Recognition of an anaerobic ribonucleotide reductase activating protein by a minibinder

The surface covered by the binder consists mostly of loops, with exposed backbone groups, small hydrophobic patches and scattered charges, beside a few strand residues. It belongs to the anaerobic ribonucleoside-triphosphate reductase-activating protein of Clostridia. The binder is a helical protein of 85 residues.

Target sequence: MDIRIAGIIPESVVDGPGGISYTIFAQGCLHKCAGCHNPNTHSFQGGQIVDCSFILEDIKKYPLSKLVTFSGGDPFYQPREFAYLATKLKEEGYKLVGYTGFFFEKLLEDDHQRKLLELLDILIDGPFIEKYKNLDLRFRGSSNQRIIDVAKTLKHGDIHLIDRYY

Starting binder: SRAYGLSLAQPKDPQEAWILDLERRVVAALRRYLRAGPSRRSRRRLERAMRRALRHVKREYPHVPASDIDEVYDDFREKVLAAIQ

Computed backbone of the complex, before any changes:
Amino acid sequence: MDIRIAGIIPESVVDGPGGISYTIFAQGCLHKCAGCHNPNTHSFQGGQIVDCSFILEDIKKYPLSKLVTFSGGDPFYQPREFAYLATKLKEEGYKLVGYTGFFFEKLLEDDHQRKLLELLDILIDGPFIEKYKNLDLRFRGSSNQRIIDVAKTLKHGDIHLIDRYY
Amino acid sequence: SRAYGLSLAQPKDPQEAWILDLERRVVAALRRYLRAGPSRRSRRRLERAMRRALRHVKREYPHVPASDIDEVYDDFREKVLAAIQ
């Protein structure tokens, strides 16, 4: 299964709520957020095409990275590819974090996006909005974004935020 | 990472640059610790290198409040120390 990525940071202390993260930056985004931190990740023709098997082998070199974070452009523009990767990573016992410019509720409307969403432990959702930018926020770029417990939200049918990151 | 040659964020916001500089230095110290193997001496070197990274960032980014730098440093340090237990 091939995915289009902008890059990988195999041992990030910035990107992972609660630990060291193997962070994968998806290539491609249509959200067009002004002041975006990752503008080079917006083109769907940029970055590199990588087989998921390479990622599954490479991550084993970094045993301290217990989290995998899907960031970059927006992984939900490649929901089938990232869901395949996420399935394999969950089988290996990783916790999964995703960043998206979509809202959680919108992701439930597409079968493939819903499949990827259901595999995440944590979703940081909502577009980056420059006028709400706040550098003191933990794991968010702007105050309109939410840090969501995915499993709890799906179980209860309403948004459950993760309190310890607030 | 190096294999893909791309960086997470390239905004020219000075407040974010110091966070990434601190991360790079802390992770480099962690990687040296892993290559040396766990011992009392390598653990002390790791902690010393992290404190040097903290002092470096405070010096190079004097416009950033020291308390902000300390808060981010404490978060990174906690993650590193938990990971090597």

All structures and effects on binding described here are computed, so they are plausible estimates rather than measurements. Each mutant is made from, and compared with, the best design so far, called the parent. Changes are always in the binder and are carried forward only where stated.

1. Leu8 to Ala and Pro11 to Leu both alter helix 1, where Leu8 rests on target Phe25 and Pro11 has no lasting contact. Predicted binding is about the same. The binder shifts, and Leu11 covers target Ala6, Gly7, Ile9 and Phe25, while Ala8 only grazes Ile9. A salt bridge to target Asp15 appears and one to Lys133 disappears. The new leucine may simply compensate for the old one.

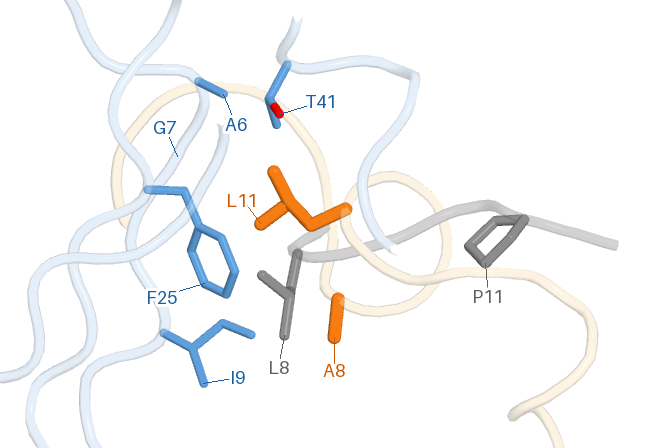
Leu8 to Ala and Pro11 to Leu, with old side chains in gray, new ones in orange, and target residues including Ile9 and Phe25 in blue. Throughout, dashed lines are the polar contacts of just the one model drawn; the text goes by what most predictions agree on, which may be fewer bonds.

2. Lys79 to Gln replaces a helix 4 residue that hydrogen-bonds to the backbone of target Val13 and Gly16 and lies against Val13 and Gly19. The calculation disfavors this mutant and finds no reliable placement for it. A shorter, neutral amide probably cannot serve the loop's carbonyls as an ammonium group does.

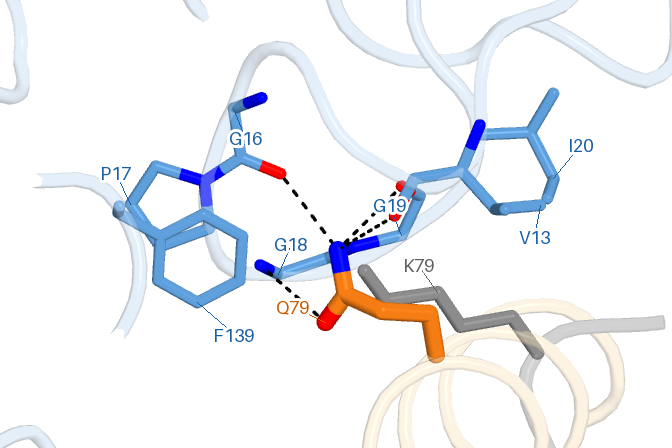
Lys79 to Gln, with target Val13 and Gly16 through Ile20.

3. Leu8 to Thr puts a small polar residue in place of the one touching target Phe25. The calculation is indifferent. The binder moves and Thr8 holds no contact, which suggests that the leucine contributes little in this parent.

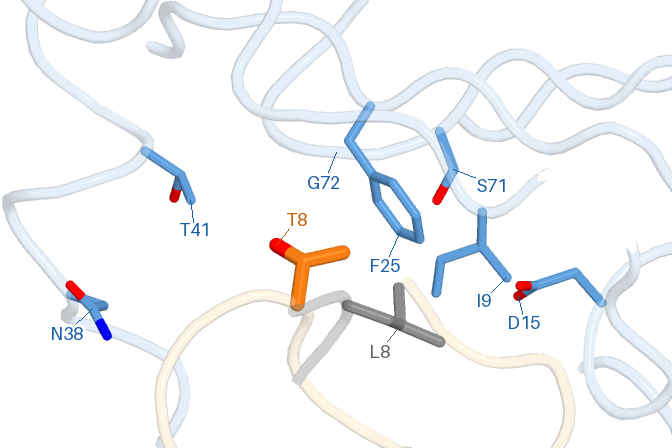
Leu8 to Thr, with target Ile9, Asp15 and Phe25.

4. Lys79 to Ala removes the side chain that reaches the backbone of target Val13 and Gly16. The mutant is predicted to bind more weakly, and its position is uncertain. As with glutamine, the likely cause is loss of the long, charged hydrogen-bond donor.

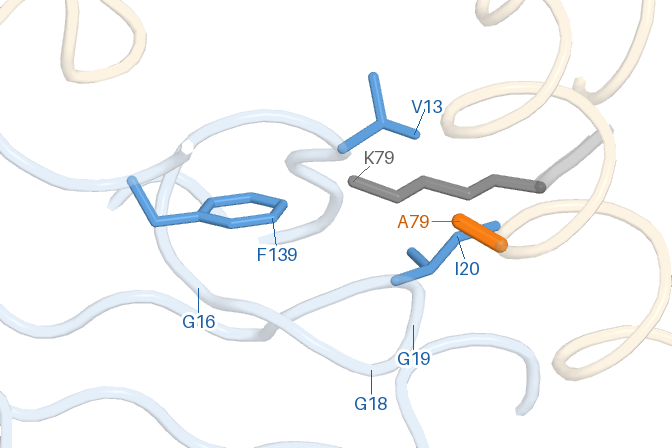
Lys79 to Ala, with target Val13, Gly16 and Gly19.

5. Pro11 to Arg changes a helix 1 residue with no steady partner. The calculation favors this mutant, which becomes the parent. In an altered pose, Arg11 brushes target Asp15 and Phe25, and binder Lys79 gains contact with target Gly18. Binder Asp13 and Val27 lose target Lys133 and Val13, respectively. A positive charge near Asp15 may help, as may removing proline from a helix, but such light contacts leave the cause open.

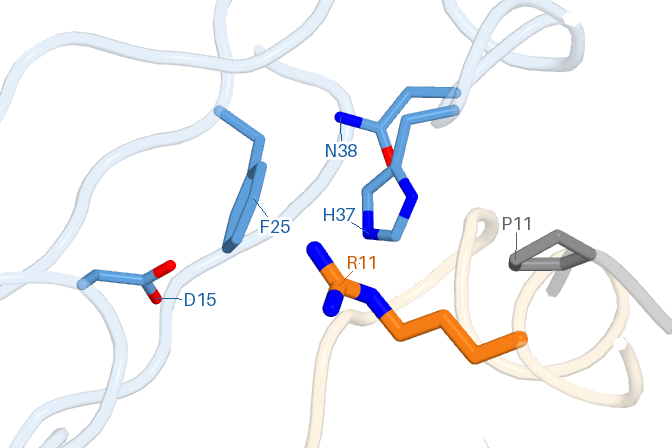
Pro11 to Arg, with target Asp15, Phe25, His37 and Asn38.

6. Ala3 to Gln lengthens a residue in the binder's opening loop that stays clear of the target. Predicted binding holds level. The pose shifts and binder Leu6 meets target Phe25, but Gln3 finds no partner and presumably remains in solvent.

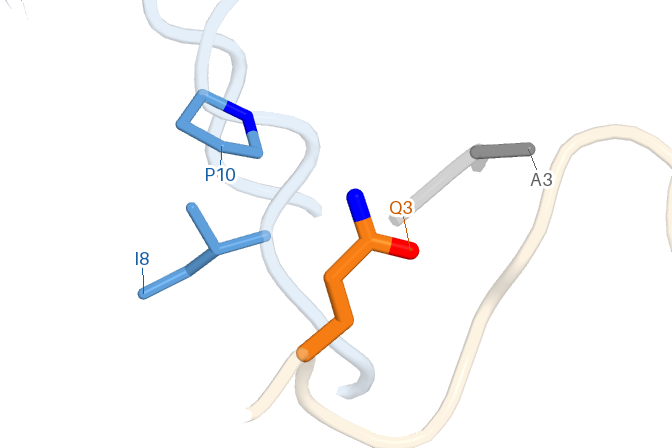
Ala3 to Gln, with target Ile8 and Pro10.

7. Tyr4 to Leu and Gln10 to Glu replace residues that only skim target Val14 and His37, respectively. The pair is neither favored nor disfavored by the calculation. With the binder repositioned, Leu4 lies on target Ile8 and Phe54, Glu10 grazes target Ala6, and binder Leu6 reaches target Gln48. This end of the binder seems to have several comparable arrangements.

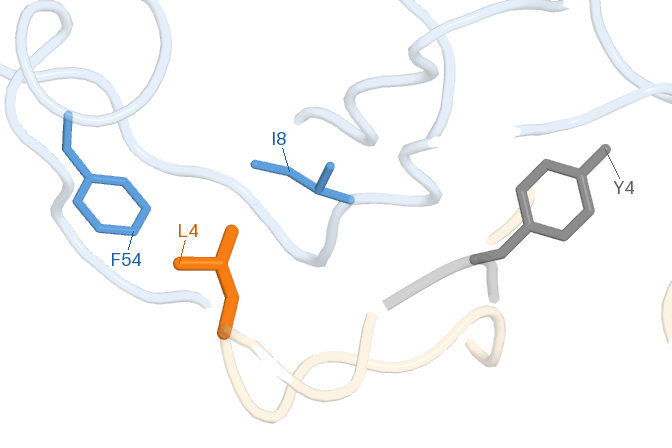
Tyr4 to Leu, with target Ile8 and Phe54.

8. Arg11 to Thr comes with Asp75 to Trp. Arg11 lightly touches target Asp15 and Phe25, while Asp75, in helix 4, forms a salt bridge with target Arg138. The mutant is predicted to bind far more weakly, with no dependable pose. Lost charge pairing or the bulk of tryptophan could be responsible, but this mutant cannot separate the two changes.

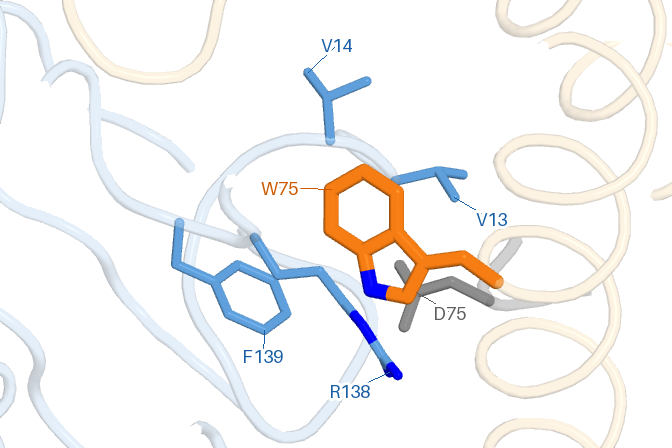
Asp75 to Trp, with target Val13, Val14, Arg138 and Phe139.

9. Glu71 to Ser removes a helix 4 carboxylate in marginal contact with target Arg138. Computed binding is essentially unchanged. Ser71 has no regular partner, and the binder shifts so that its Arg2 and Tyr4 meet target Leu135 and Arg140. The glutamate appears dispensable.

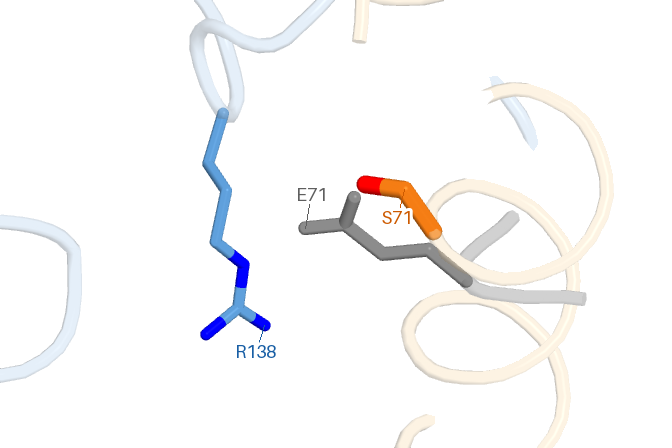
Glu71 to Ser, with target Arg138.

10. Asp75 to Leu exchanges the salt-bridge partner of target Arg138 for a nonpolar residue of similar shape. The calculation strongly disfavors it and cannot place the binder with confidence. A change at position 75 is therefore enough for a large predicted loss. Leucine and tryptophan probably share a problem, since both put hydrophobic bulk where a carboxylate faced a positive charge.

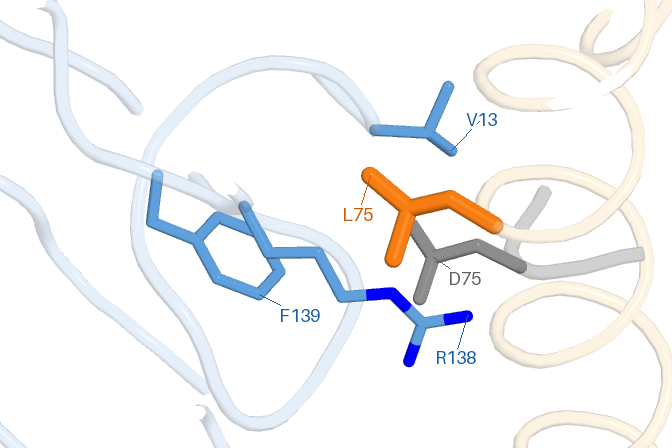
Asp75 to Leu, with target Val13, Arg138 and Phe139.

11. Glu23 to Tyr alters a helix 2 residue that hydrogen-bonds to target Ser12 and the backbone of Val13 and Val14, and also leans on Val14. Much weaker binding is predicted, and no clear pose emerges. A carboxylate can accept several hydrogen bonds at once, an arrangement that a bulky phenol is unlikely to reproduce.

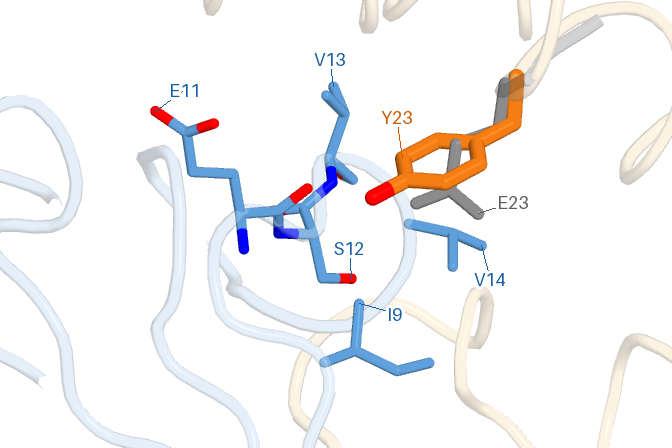
Glu23 to Tyr, with target Ser12, Val13 and Val14.

12. Glu78 to Arg reverses a helix 4 charge that has no persistent target contact. The calculation shows no preference. Arg78 is also unengaged, which probably explains the tolerance, although binder Lys79 loses its packing against target Val13.

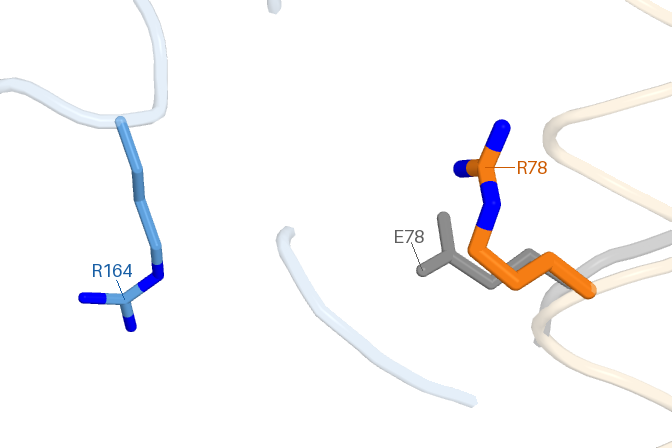
Glu78 to Arg, with target Arg164.

13. Lys79 to Leu replaces the donor to the backbone of target Val13 and Gly16, which in this parent also lies along Val13, Gly18 and Gly19. The mutant is predicted to bind far more weakly and has no well-defined position. Hydrocarbon alone is apparently insufficient: like glutamine and alanine, leucine lacks both the reach and the charge of lysine.

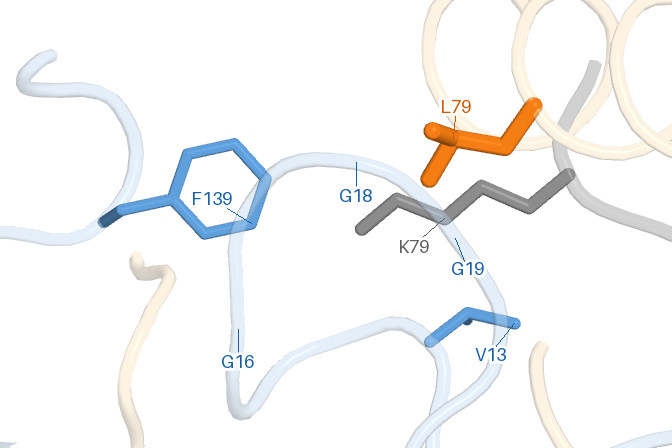
Lys79 to Leu, with target Val13, Gly16, Gly18 and Gly19.

14. Leu30 to Ala shortens a helix 2 residue that sits against target Leu64. The calculation strongly favors the change, and this mutant becomes the parent. Ala30 still touches Leu64, while binder Ser7, Glu23 and Val27 gain packing against target His37, Ser12 and Glu11, respectively. The leucine may have acted as a wedge, whose removal lets the helix settle more closely.

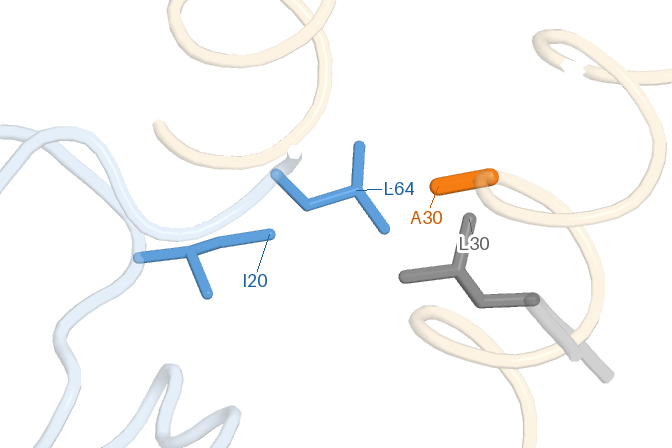
Leu30 to Ala, with target Ile20 and Leu64.

15. Glu78 to Gln neutralizes a residue that still lacks a steady partner. Predicted affinity stays about level, and Gln78 remains free. Binder Tyr4 gains a backbone hydrogen bond to target Tyr99, binder Lys79 meets target Pro17, and the bridge from binder Asp75 to target Arg138 is lost. Either the gains offset that loss, or Asp75 matters more for being small and polar than for the bridge itself.

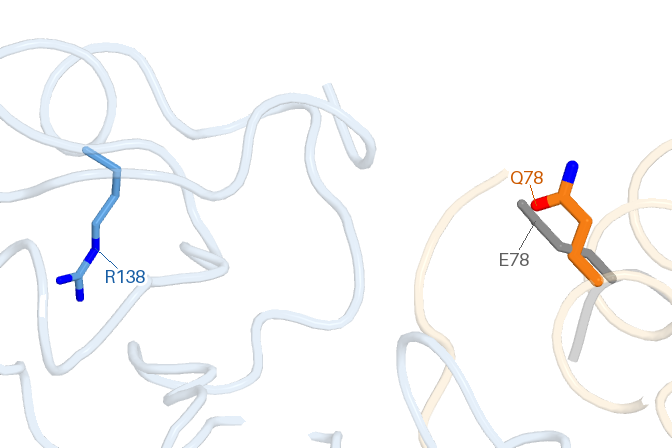
Glu78 to Gln, with target Arg138.

16. Glu16 to Phe, in helix 2, and Asp68 to Ser, in helix 4, remove two carboxylates that hold no target contact in this parent. The mutant is predicted to bind more tightly, and both changes are kept. Neither new residue engages the target. Binder Tyr4 gains a backbone hydrogen bond to target Tyr99, while binder Leu8 loses one to target Asn38. These contacts do not explain the gain, and neither change can be credited alone.

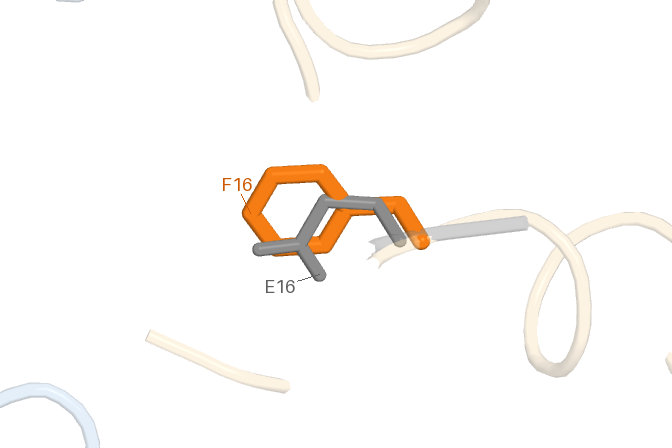
Glu16 to Phe, with no target residue near enough to be drawn.

17. Val80 to Met lengthens a helix 4 residue that just reaches target Ile20. The calculation disfavors it. Met80 packs against Ile20, and binder Gly5 forms a backbone hydrogen bond with target Val14, but the bond from binder Tyr4 to target Tyr99 disappears. The extra bulk may disturb the fit elsewhere.

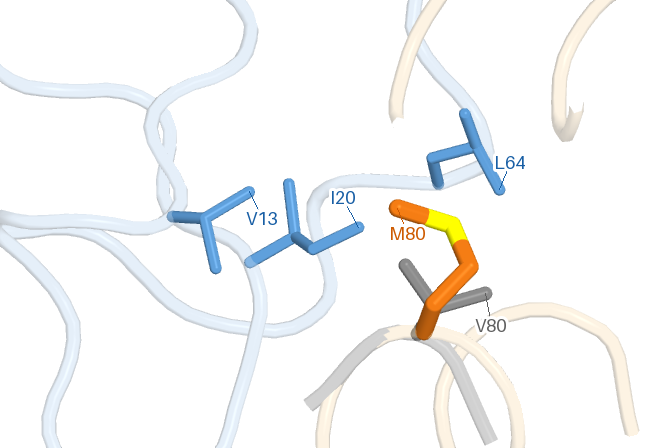
Val80 to Met, with target Val13, Ile20 and Leu64.

The best design is mutant 16, which is predicted to bind far more tightly than the start and has a confidently modelled interface. It carries Pro11 to Arg, Glu16 to Phe, Leu30 to Ala and Asp68 to Ser.

Final binder: SRAYGLSLAQRKDPQFAWILDLERRVVAAARRYLRAGPSRRSRRRLERAMRRALRHVKREYPHVPASSIDEVYDDFREKVLAAIQ

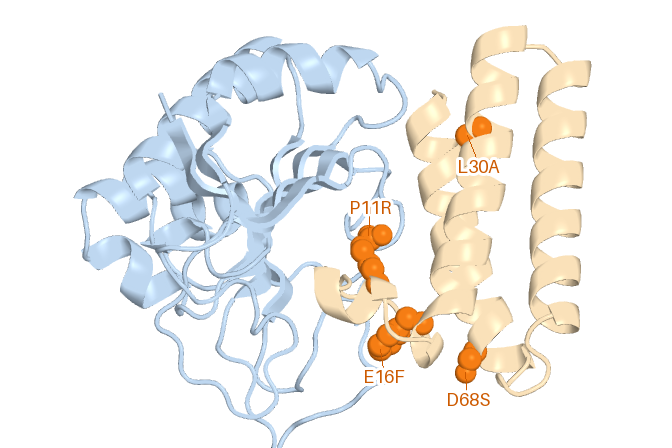
The final complex, with the target in pale blue, the binder in pale orange, and side chains that differ from the start as orange spheres.

The predictions favor a binder that holds the target loop from Ser12 to Gly19 with two charged groups: a glutamate at position 23 to accept hydrogen bonds and a lysine at 79 to donate them. They also favor aspartate over a hydrophobic residue at 75, although its salt bridge is absent from the final model. Alanine is preferred to leucine at 30, facing target Leu64, and arginine to proline at 11, where it ultimately pairs with target Asp15.

Around these, binder Phe76 covers target Val13 and Val14, binder Leu34 and Ala83 flank target Leu64, and binder Arg31 pairs with target Glu11, though none of these four is varied here. Binder positions 3, 4, 8, 10, 71 and 78 tolerate the changes tried. The predictions argue against replacing binder Glu23 or Lys79, making position 75 hydrophobic, or adding bulk at 30 or 80, where a larger side chain need not give a better fit.